# Minibinder design against a MepB family protein

The target was a MepB family protein from a Chlamydiia bacterium.

Target sequence: MQSDDIHLDFVRARQLAYETSGLHLNNIRREVESAEYGACEFRLGGKLCKFRVGKVTPKKMGFFITIWKRDGVGPIMPYDLTDPVDLFVFSACTSQHFGQFVFPKAVLHEKGILSREGIGGKRALRVYPPWVLAPNRQAKKTQGWQVQYFFEIPTTIPVESARIRQLFFSKE

Starting binder: MELTKAIKKAILMGLDEDYPPAKTLYKKYPDSDFYSDKGTVYIFDEDNNLIVQKKVSDDDEDDQ

Computed backbone of the complex, before any changes:
């Protein structure tokens, strides 16, 4: 059974990347649903951020992530462009690599992942960090736009703080 | 094997490819991704569209 603790990927990223880059997070809250995907939210200045951890799945490259909302006991729904969420942070970690995507909501809407006024959207996505060998043309295309929003958390050298600040504080 | 029973057992075994109910799921949904939470199974196609959402009962059906 999942504990009440925040996922270790978030804790490690906070210590190794966020704090060292001058990001001051507050209102960190674990979400009730999707705990297996490390679901939590936090504020960074005036921005509301949603956090998920990607999972490796059998027979496929990249990381699978559920990303939906639910109103009480109602049906699962895509997040919507009009929701008060500004950034989506997706963590990917293996024994050899650690890094995160920081997607503005407008980008996820442009790519069909967020709905707009209830139209369109998805309840899950697959992300391809730069170390993943994309297996086909569509996956390579997807990886190509996704890595523009990615930063690495190396174990032996400092993170690229300017890159991290750019991703979290960039204009939509 | 009934889809509901196969799904429930496959979840318990962590979708192990060598476990027969998991093999049945991968054969029926070959390019899909699976997720389970609180007795509900979700299946997503290769374009990440939700194609199955099914609550698996704890009761009566397990003993059939």
């Amino acid at each position: 059974m999942q504990s009440d603790d925040i996922h270790l990927d978030f804790v490690r990223a906070r210590q190794l990347a966020y704090e060292t880059s001058g990001l001051h997070l507050n209102n960190i809250r674990r979400e009730v649903e999707s705990a297996e995907y490390g679901a939590c939210e936090f504020r960074l200045g005036g921005k509301l951020c949603k956090f998920r951890v990607g999972k490796v799945t059998p027979k496929k490259m990249g990381f699978f992530i559920t990303i939906w909302k639910r109103d009480g006991v109602g049906p699962i729904m895509p997040y919507d462009l009009t929701d008060p969420v500004d950034l989506f942070v997706f963590s990917a970690c293996t024994s050899q690599h650690f890094g995160q995507f920081v997607f503005p909501k407008a980008v996820l809407h442009e790519k069909g992942i967020l709905s707009r006024e209830g139209i369109g959207g998805k309840r899950a996505l697959r992300v391809y960090p730069p170390w993943v060998l994309a297996p086909n043309r569509q996956a390579k295309k997807t990886q190509g736009w996704q890595v523009q929003y990615f930063f690495e958390i190396p174990t032996t050298i400092p993170v690229e703080s300017a890159r991290i600040r750019q991703l979290f504080f960039s204009k939509e | 094997m009934e889809l509901t029973k196969a799904i429930k057992k496959a979840i318990l075994m962590g979708l192990d490819e060598d476990y027969p109910p998991a093999k049945t799921l991968y054969k029926k949904y070959p390019d899909s991704d699976f997720y389970s939470d609180k007795g509900t199974v979700y299946i997503f196609d290769e374009d990440n569209n939700l194609i199955v959402q099914k609550k698996v009962s704890d009761d009566d059906e397990d003993d059939q």

All structures and outcomes here were computed, and none was measured.

## Round 1: S36R/Y42I/N48F

With S36R/Y42I/N48F, the binder was expected to bind far less tightly. The variant could not be placed reliably on the target. In the starting design, strand residue S36 had only grazed target E36, and loop residue N48 had rested against target A124 and L125. Y42, on the second strand, had lain against target W68 and I76 and hydrogen-bonded to R70. Isoleucine cannot make that bond, a plausible cost, though the mutations were not separated.

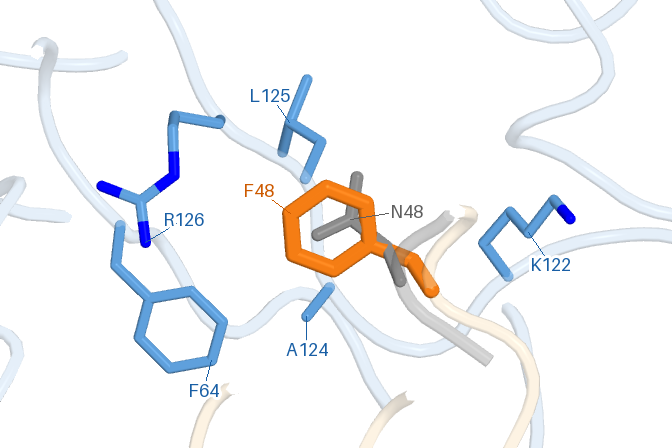
N48F is shown with the old side chain in gray, the new one in orange, and target residues including F64, A124 and R126 in blue. Dashes in these pictures mark polar contacts in a single prediction; some don't hold up in repeat predictions, and the text doesn't count them.

## Round 2: E17R/S32Q/Y42M

E17R/S32Q/Y42M tended to worsen predicted binding, again leaving no trustworthy pose. Loop residue E17 had touched target K59, which arginine might repel, while S32 had only brushed target K60. Methionine at 42 gave up both the ring and the hydroxyl of tyrosine.

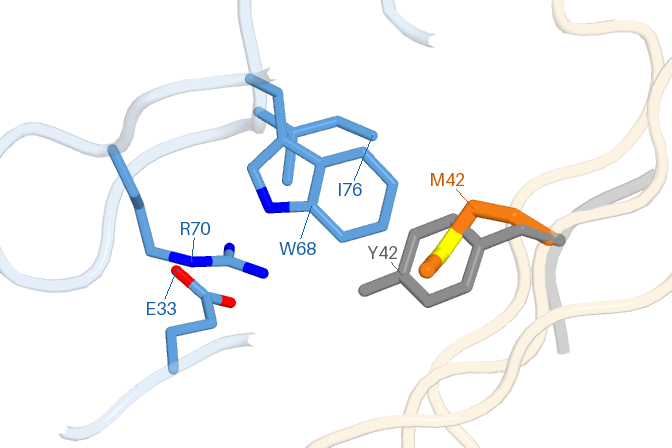
Y42M is shown with target E33, W68, R70 and I76.

## Round 3: Y26L/D31Q/S32E

Relative to the starting design, Y26L/D31Q/S32E made the modelled interaction weaker, and the binder's position became uncertain. Y26, in the second helix, had leaned on target P58, and loop residue D31 had formed a backbone hydrogen bond to target K60. Changing both, along with neighboring S32, may have unsettled the hold on this target loop.

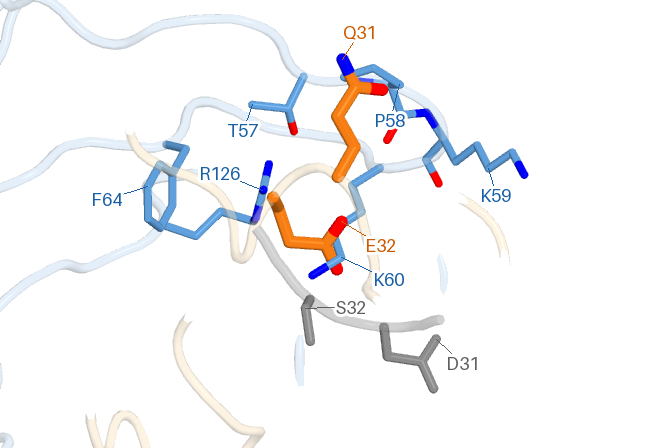
S32E and D31Q, laid onto the earlier design's pose, are shown with target P58, K59 and K60.

## Round 4: E17W

When E17W was introduced alone, predicted binding was weakened, and no dependable pose emerged. A bulky indole perhaps suited the site beside target K59 less well than the flexible, acidic glutamate.

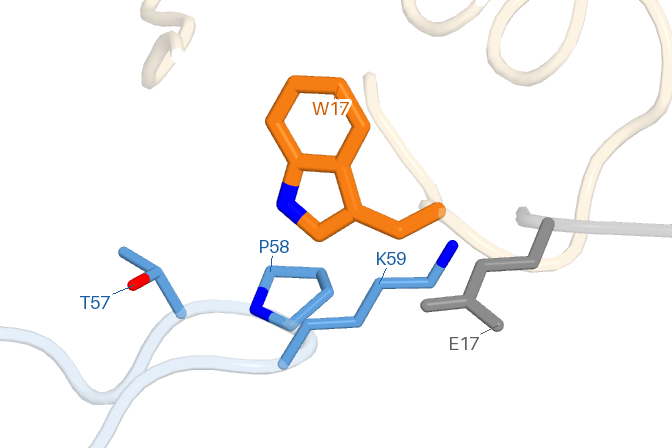
E17W, laid onto the earlier design's pose, is shown with target T57, P58 and K59.

## Round 5: K27E/K38R

With K27E/K38R, the binder was expected to bind more tightly, and this became the working design. Helix position 27 made no lasting target contact with either residue. In a binder loop, K38 had merely skimmed target V32, whereas R38 lay against target E33 and formed a salt bridge with it, despite the like charge of target R70 nearby. Binder D37 also gained a hydrogen bond to the backbone of target S34, and Y35 one to target T66, while E17 lost touch with target K59. The salt bridge was the likeliest benefit, but K27E may have helped indirectly.

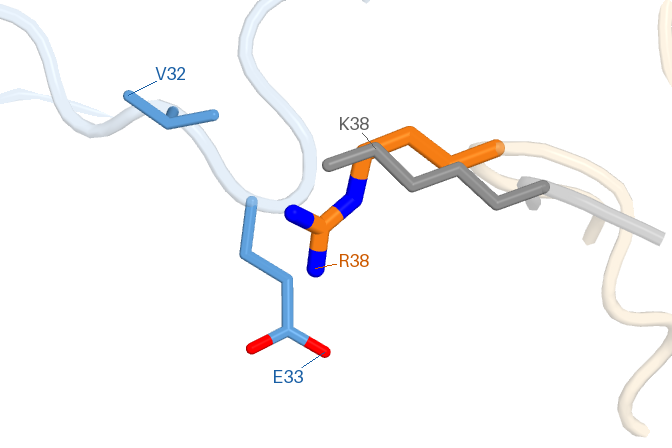
K38R is shown with target V32 and E33.

## Round 6: Y35A

Y35A tended to improve predicted binding and was carried forward. On the binder's first strand, Y35 had pressed against target Y37, T66 and W68 and hydrogen-bonded to S34 and T66. Alanine kept only the contact with target Y37, but binder D37 now reached target W68, and E17 returned to target K59. The tyrosine may have crowded the site despite its contacts, with the smaller residue letting the strand settle.

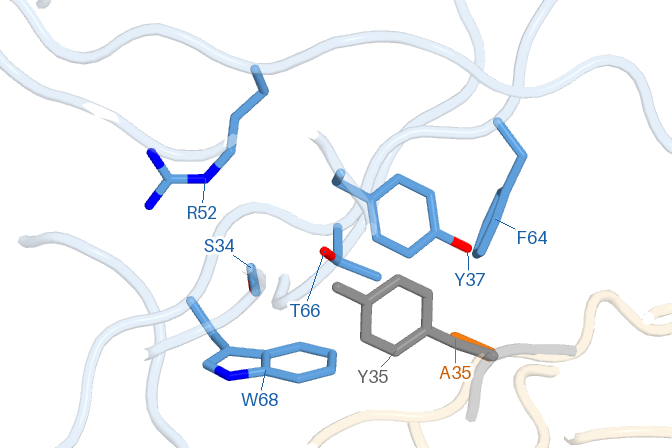
Y35A is shown with target S34, Y37, T66 and W68.

## Round 7: A35Y/R38D

Relative to the working design, A35Y/R38D made the computed interaction weaker. The restored tyrosine again met target T66 and W68, and binder D37 lost its contact with W68. Aspartate at 38 gave up arginine's contact with target V32 and salt bridge to E33, an acidic residue it would be expected to repel. Both mutations probably contributed.

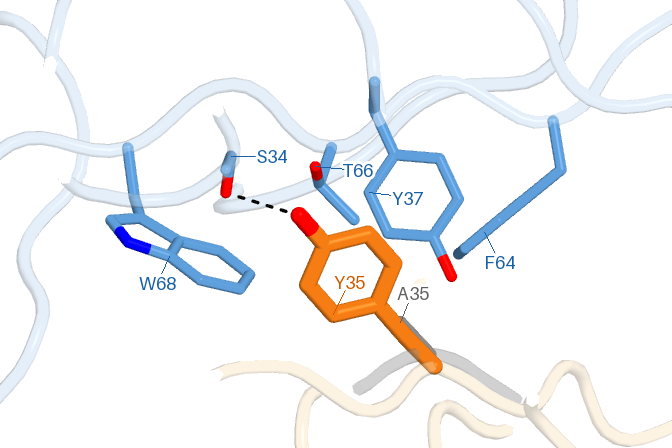
A35Y is shown with target Y37, T66 and W68.

## Round 8: E17Y/F44W

When E17Y/F44W was introduced, modelled binding was weakened. Tyrosine at 17 touched target P58 and K59 but lost the salt bridge that glutamate had by then formed with K59. On the second strand, F44 had nestled among target F64, W68, R123 and A124. Tryptophan lost the R123 contact, suggesting a poorer fit for the larger ring, though either mutation could have been responsible.

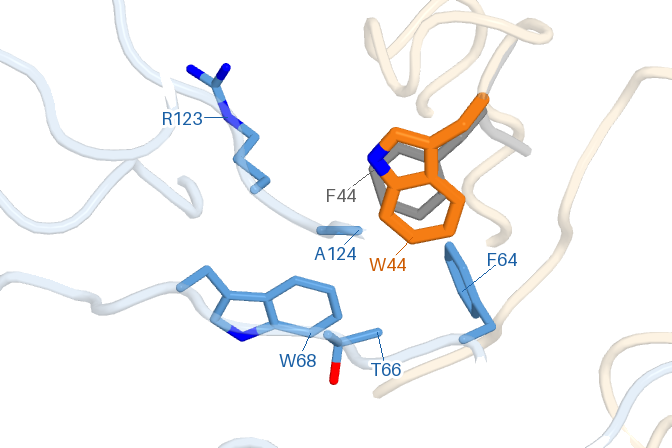
F44W is shown with target F64, W68, R123 and A124.

## Round 9: A6Q/L15M/N48F

With A6Q/L15M/N48F, the binder was expected to bind more tightly, and all three mutations were kept. Position 6, in the first helix, stayed clear of the target. Loop residue M15 reached target P58, which leucine had not, while Y26 left it. N48 had touched only target A124, but phenylalanine spread across F64, A124, L125 and R126. Covering this largely nonpolar patch was a plausible source of the gain. N48F had also appeared in round 1, so that loss likely arose from its companions or the earlier background.

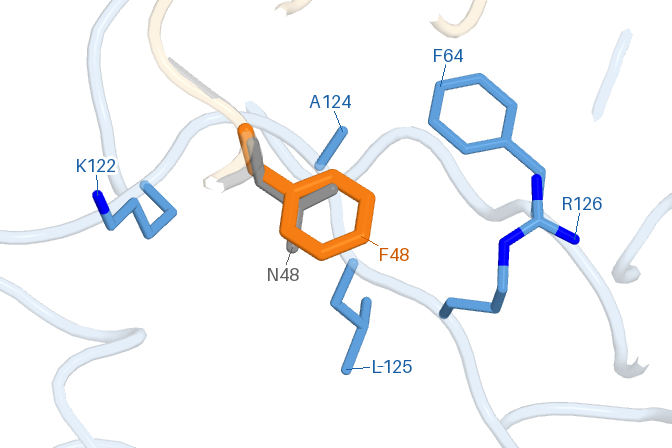
N48F is shown with target F64, A124, L125 and R126.

## Round 10: E17D/D33N

E17D/D33N tended to worsen predicted binding sharply. On the first strand, D33 had formed salt bridges with target K60 and R126. Neutral asparagine kept a contact with target F64 and hydrogen-bonded to R126, but lost both bridges. The shorter aspartate at 17 touched target P58 and no longer paired with K59. Losing so much charge pairing on this basic surface probably explained the drop.

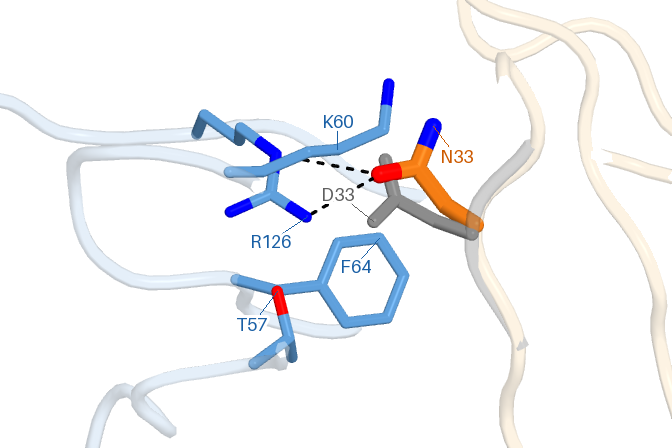
D33N is shown with target K60, F64 and R126.

## Round 11: D31E/F48W

Relative to the working design, D31E/F48W made the predicted interaction much weaker. Glutamate at 31 lost the backbone hydrogen bond to target K60. Tryptophan at 48 reached target I113 and K122 but left F64. Farther away, binder D37 gained a salt bridge to target R70 but lost its hydrogen bonds to the backbone of target S34 and A35. The binder may have shifted to accommodate the larger side chains.

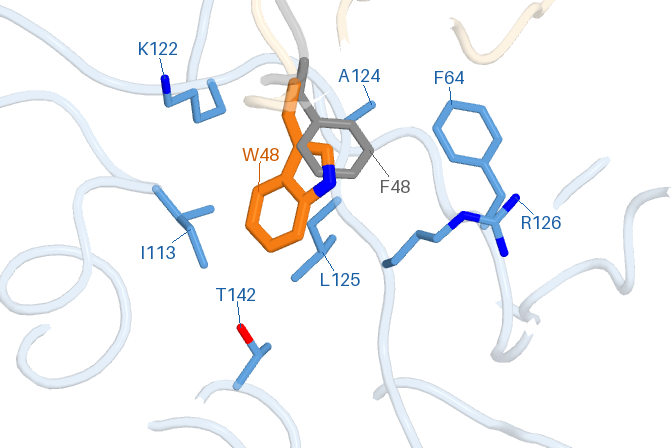
F48W is shown with target F64, I113, K122 and L125.

## Round 12: L12M/Y26F/R38Y

When L12M/Y26F/R38Y was introduced, computed binding was greatly weakened. Methionine at helix position 12 lost leucine's contact with target E36, and phenylalanine at 26 touched target P58 instead of K59. Tyrosine at 38 stayed against target V32 but could not form the salt bridge to E33. As in round 7, losing that pair accompanied a decline, although it was not tested alone.

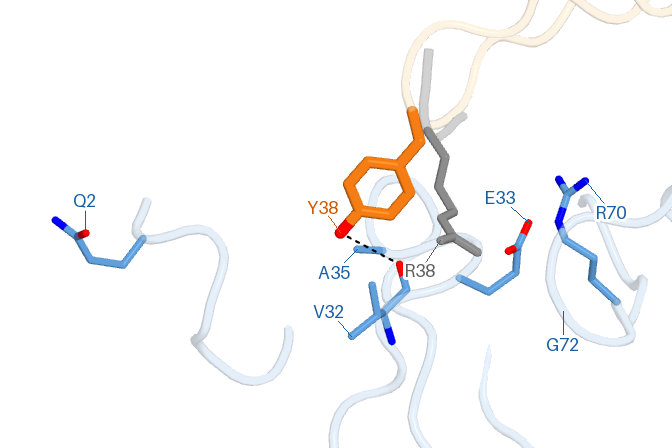
R38Y is shown with target V32, E33 and R70.

## Round 13: M15V/F34K/F48K

With M15V/F34K/F48K, the binder was expected to bind far less tightly, and its placement was unreliable. M15 had touched target P58, and F48 had covered the patch around target L125, where lysine would bring a positive charge near K122 and R126. Strand residue F34 had only grazed target Y37 and F64, so its replacement may have mattered more to the binder's own fold.

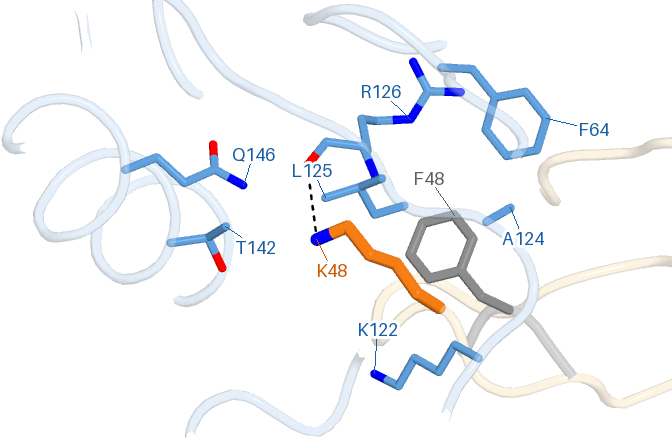
F48K is shown with target F64, K122, L125 and R126.

## Round 14: E17Y/F44E

E17Y/F44E tended to worsen predicted binding severely, leaving no credible pose. E17Y again removed the acidic partner of target K59, while F44E put a carboxylate where a ring had sat between target F64 and W68. Burying a charge there would be costly, which may explain why the loss exceeded that of round 8.

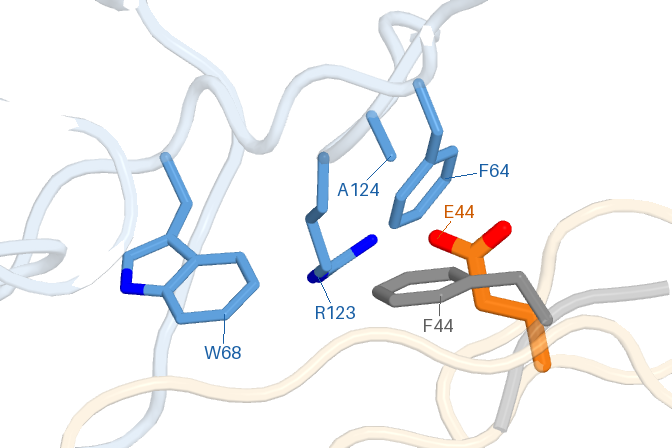
F44E, laid onto the earlier design's pose, is shown with target F64, W68, R123 and A124.

## Round 15: E17W

Relative to the working design, E17W made the modelled interaction weaker. Tryptophan still lay against target K59, but without a salt bridge. Binder L12 lost target E36, and D37 lost its bond to the backbone of target A35, although S36 gained one to target E36. As in round 4, the indole appeared to be a poor exchange for glutamate.

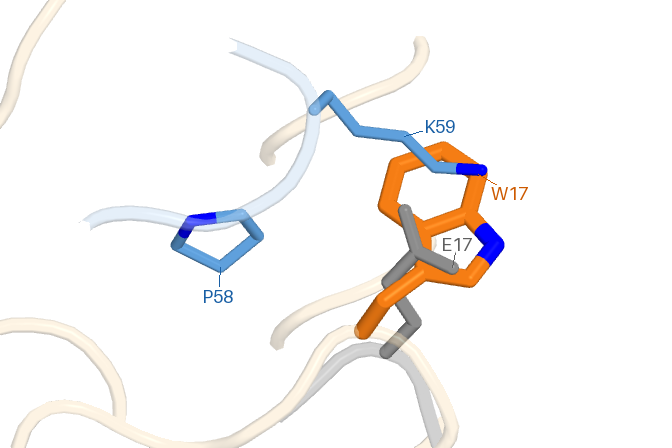
E17W is shown with target P58 and K59.

## Round 16: A35G/Y42F/F48W

When A35G/Y42F/F48W was introduced, predicted binding was greatly weakened, and the complex could not be modelled with confidence. Binder A35 had made only light contacts, but glycine may have loosened its strand. Y42F removed the hydroxyl available to bond with target R70, and F48W repeated a substitution from round 11. Their separate costs remained unknown.

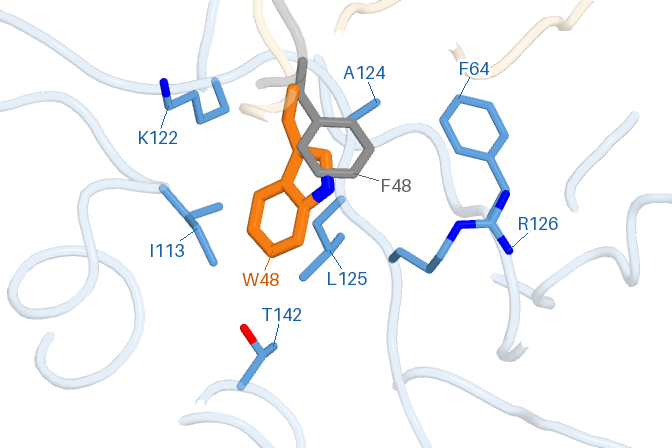
F48W is shown with target F64, A124, L125 and R126.

## Round 17: E17P/S32A/V52Y

With E17P/S32A/V52Y, the binder was expected to bind more tightly, and this became the working design. Proline gave up the salt bridge but lay against both target P58 and K59. Position 32 still only brushed target K60, and position 52, on the third strand, stayed off the target. The contacts did not clearly explain the gain, since tyrosine at 17 had touched the same residues. Proline may have stiffened its loop, or the other mutations may have helped the fold. Either way, an acid at 17 was not essential.

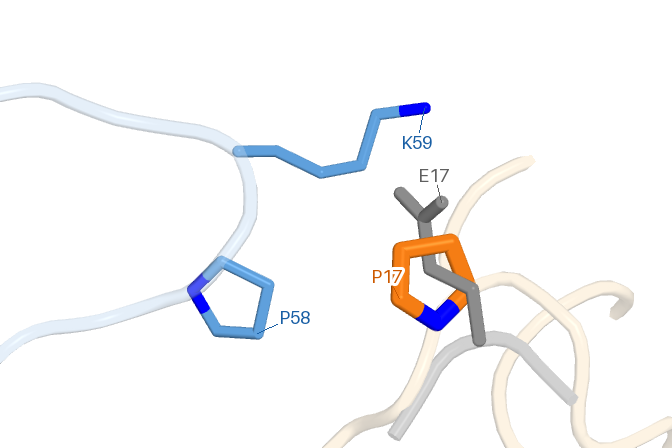
E17P is shown with target P58 and K59.

## Round 18: A32Y

A32Y tended to worsen predicted binding. Like alanine, tyrosine made only glancing contact with target K60. However, binder M15 and P17 lost their contacts with target P58 and K59, which Y26 and P30 met instead. The large ring apparently changed how this side of the binder sat, without adding a useful contact of its own.

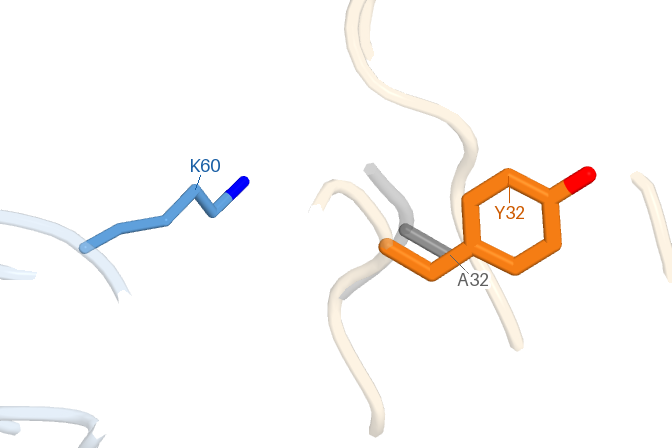
A32Y is shown with target K60.

## The final design

The best design came from round 17 and carried A6Q/L15M/E17P/K27E/S32A/Y35A/K38R/N48F/V52Y. It was predicted to bind far better than the starting design, with a confidently modelled interface.

Final binder: MELTKQIKKAILMGMDPDYPPAKTLYEKYPDADFASDRGTVYIFDEDFNLIYQKKVSDDDEDDQ

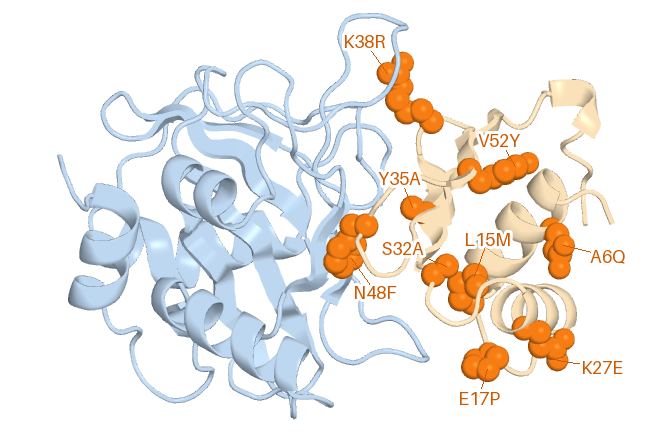
The final complex is shown with the target in pale blue, the binder in pale orange, and side chains that differ from the start as orange spheres.

## What this target wants from a binder

The predictions favored an aromatic center, with binder F44 among target F64, W68, R123 and A124, and F48 across target F64, A124, L125 and R126. Variants with tryptophan or a charged residue at either position fared worse. Binder Y42 lay against target W68 and I76 and hydrogen-bonded to R70, and every variant replacing it lost a reliable pose. All these replacements came with other mutations, so the preferences were inferred.

Around that center, the predictions favored complementary charges, with aspartate at binder 33 for target K60 and R126, and arginine at 38 for target E33. Hydrogen bonds tied binder D31 to target K60, D37 to the backbone of target S34 and A35, and D47 and N49 to target K122. Binder M15 and P17 offered nonpolar surfaces to the target's P58 and K59 loop, though neither mutation was tested alone.

The single mutations gave the clearest evidence on what to avoid. The predictions favored alanine over tyrosine at binder positions 32 and 35, and disfavored tryptophan at 17. At these positions a large ring lowered predicted binding, even where it touched more of the target.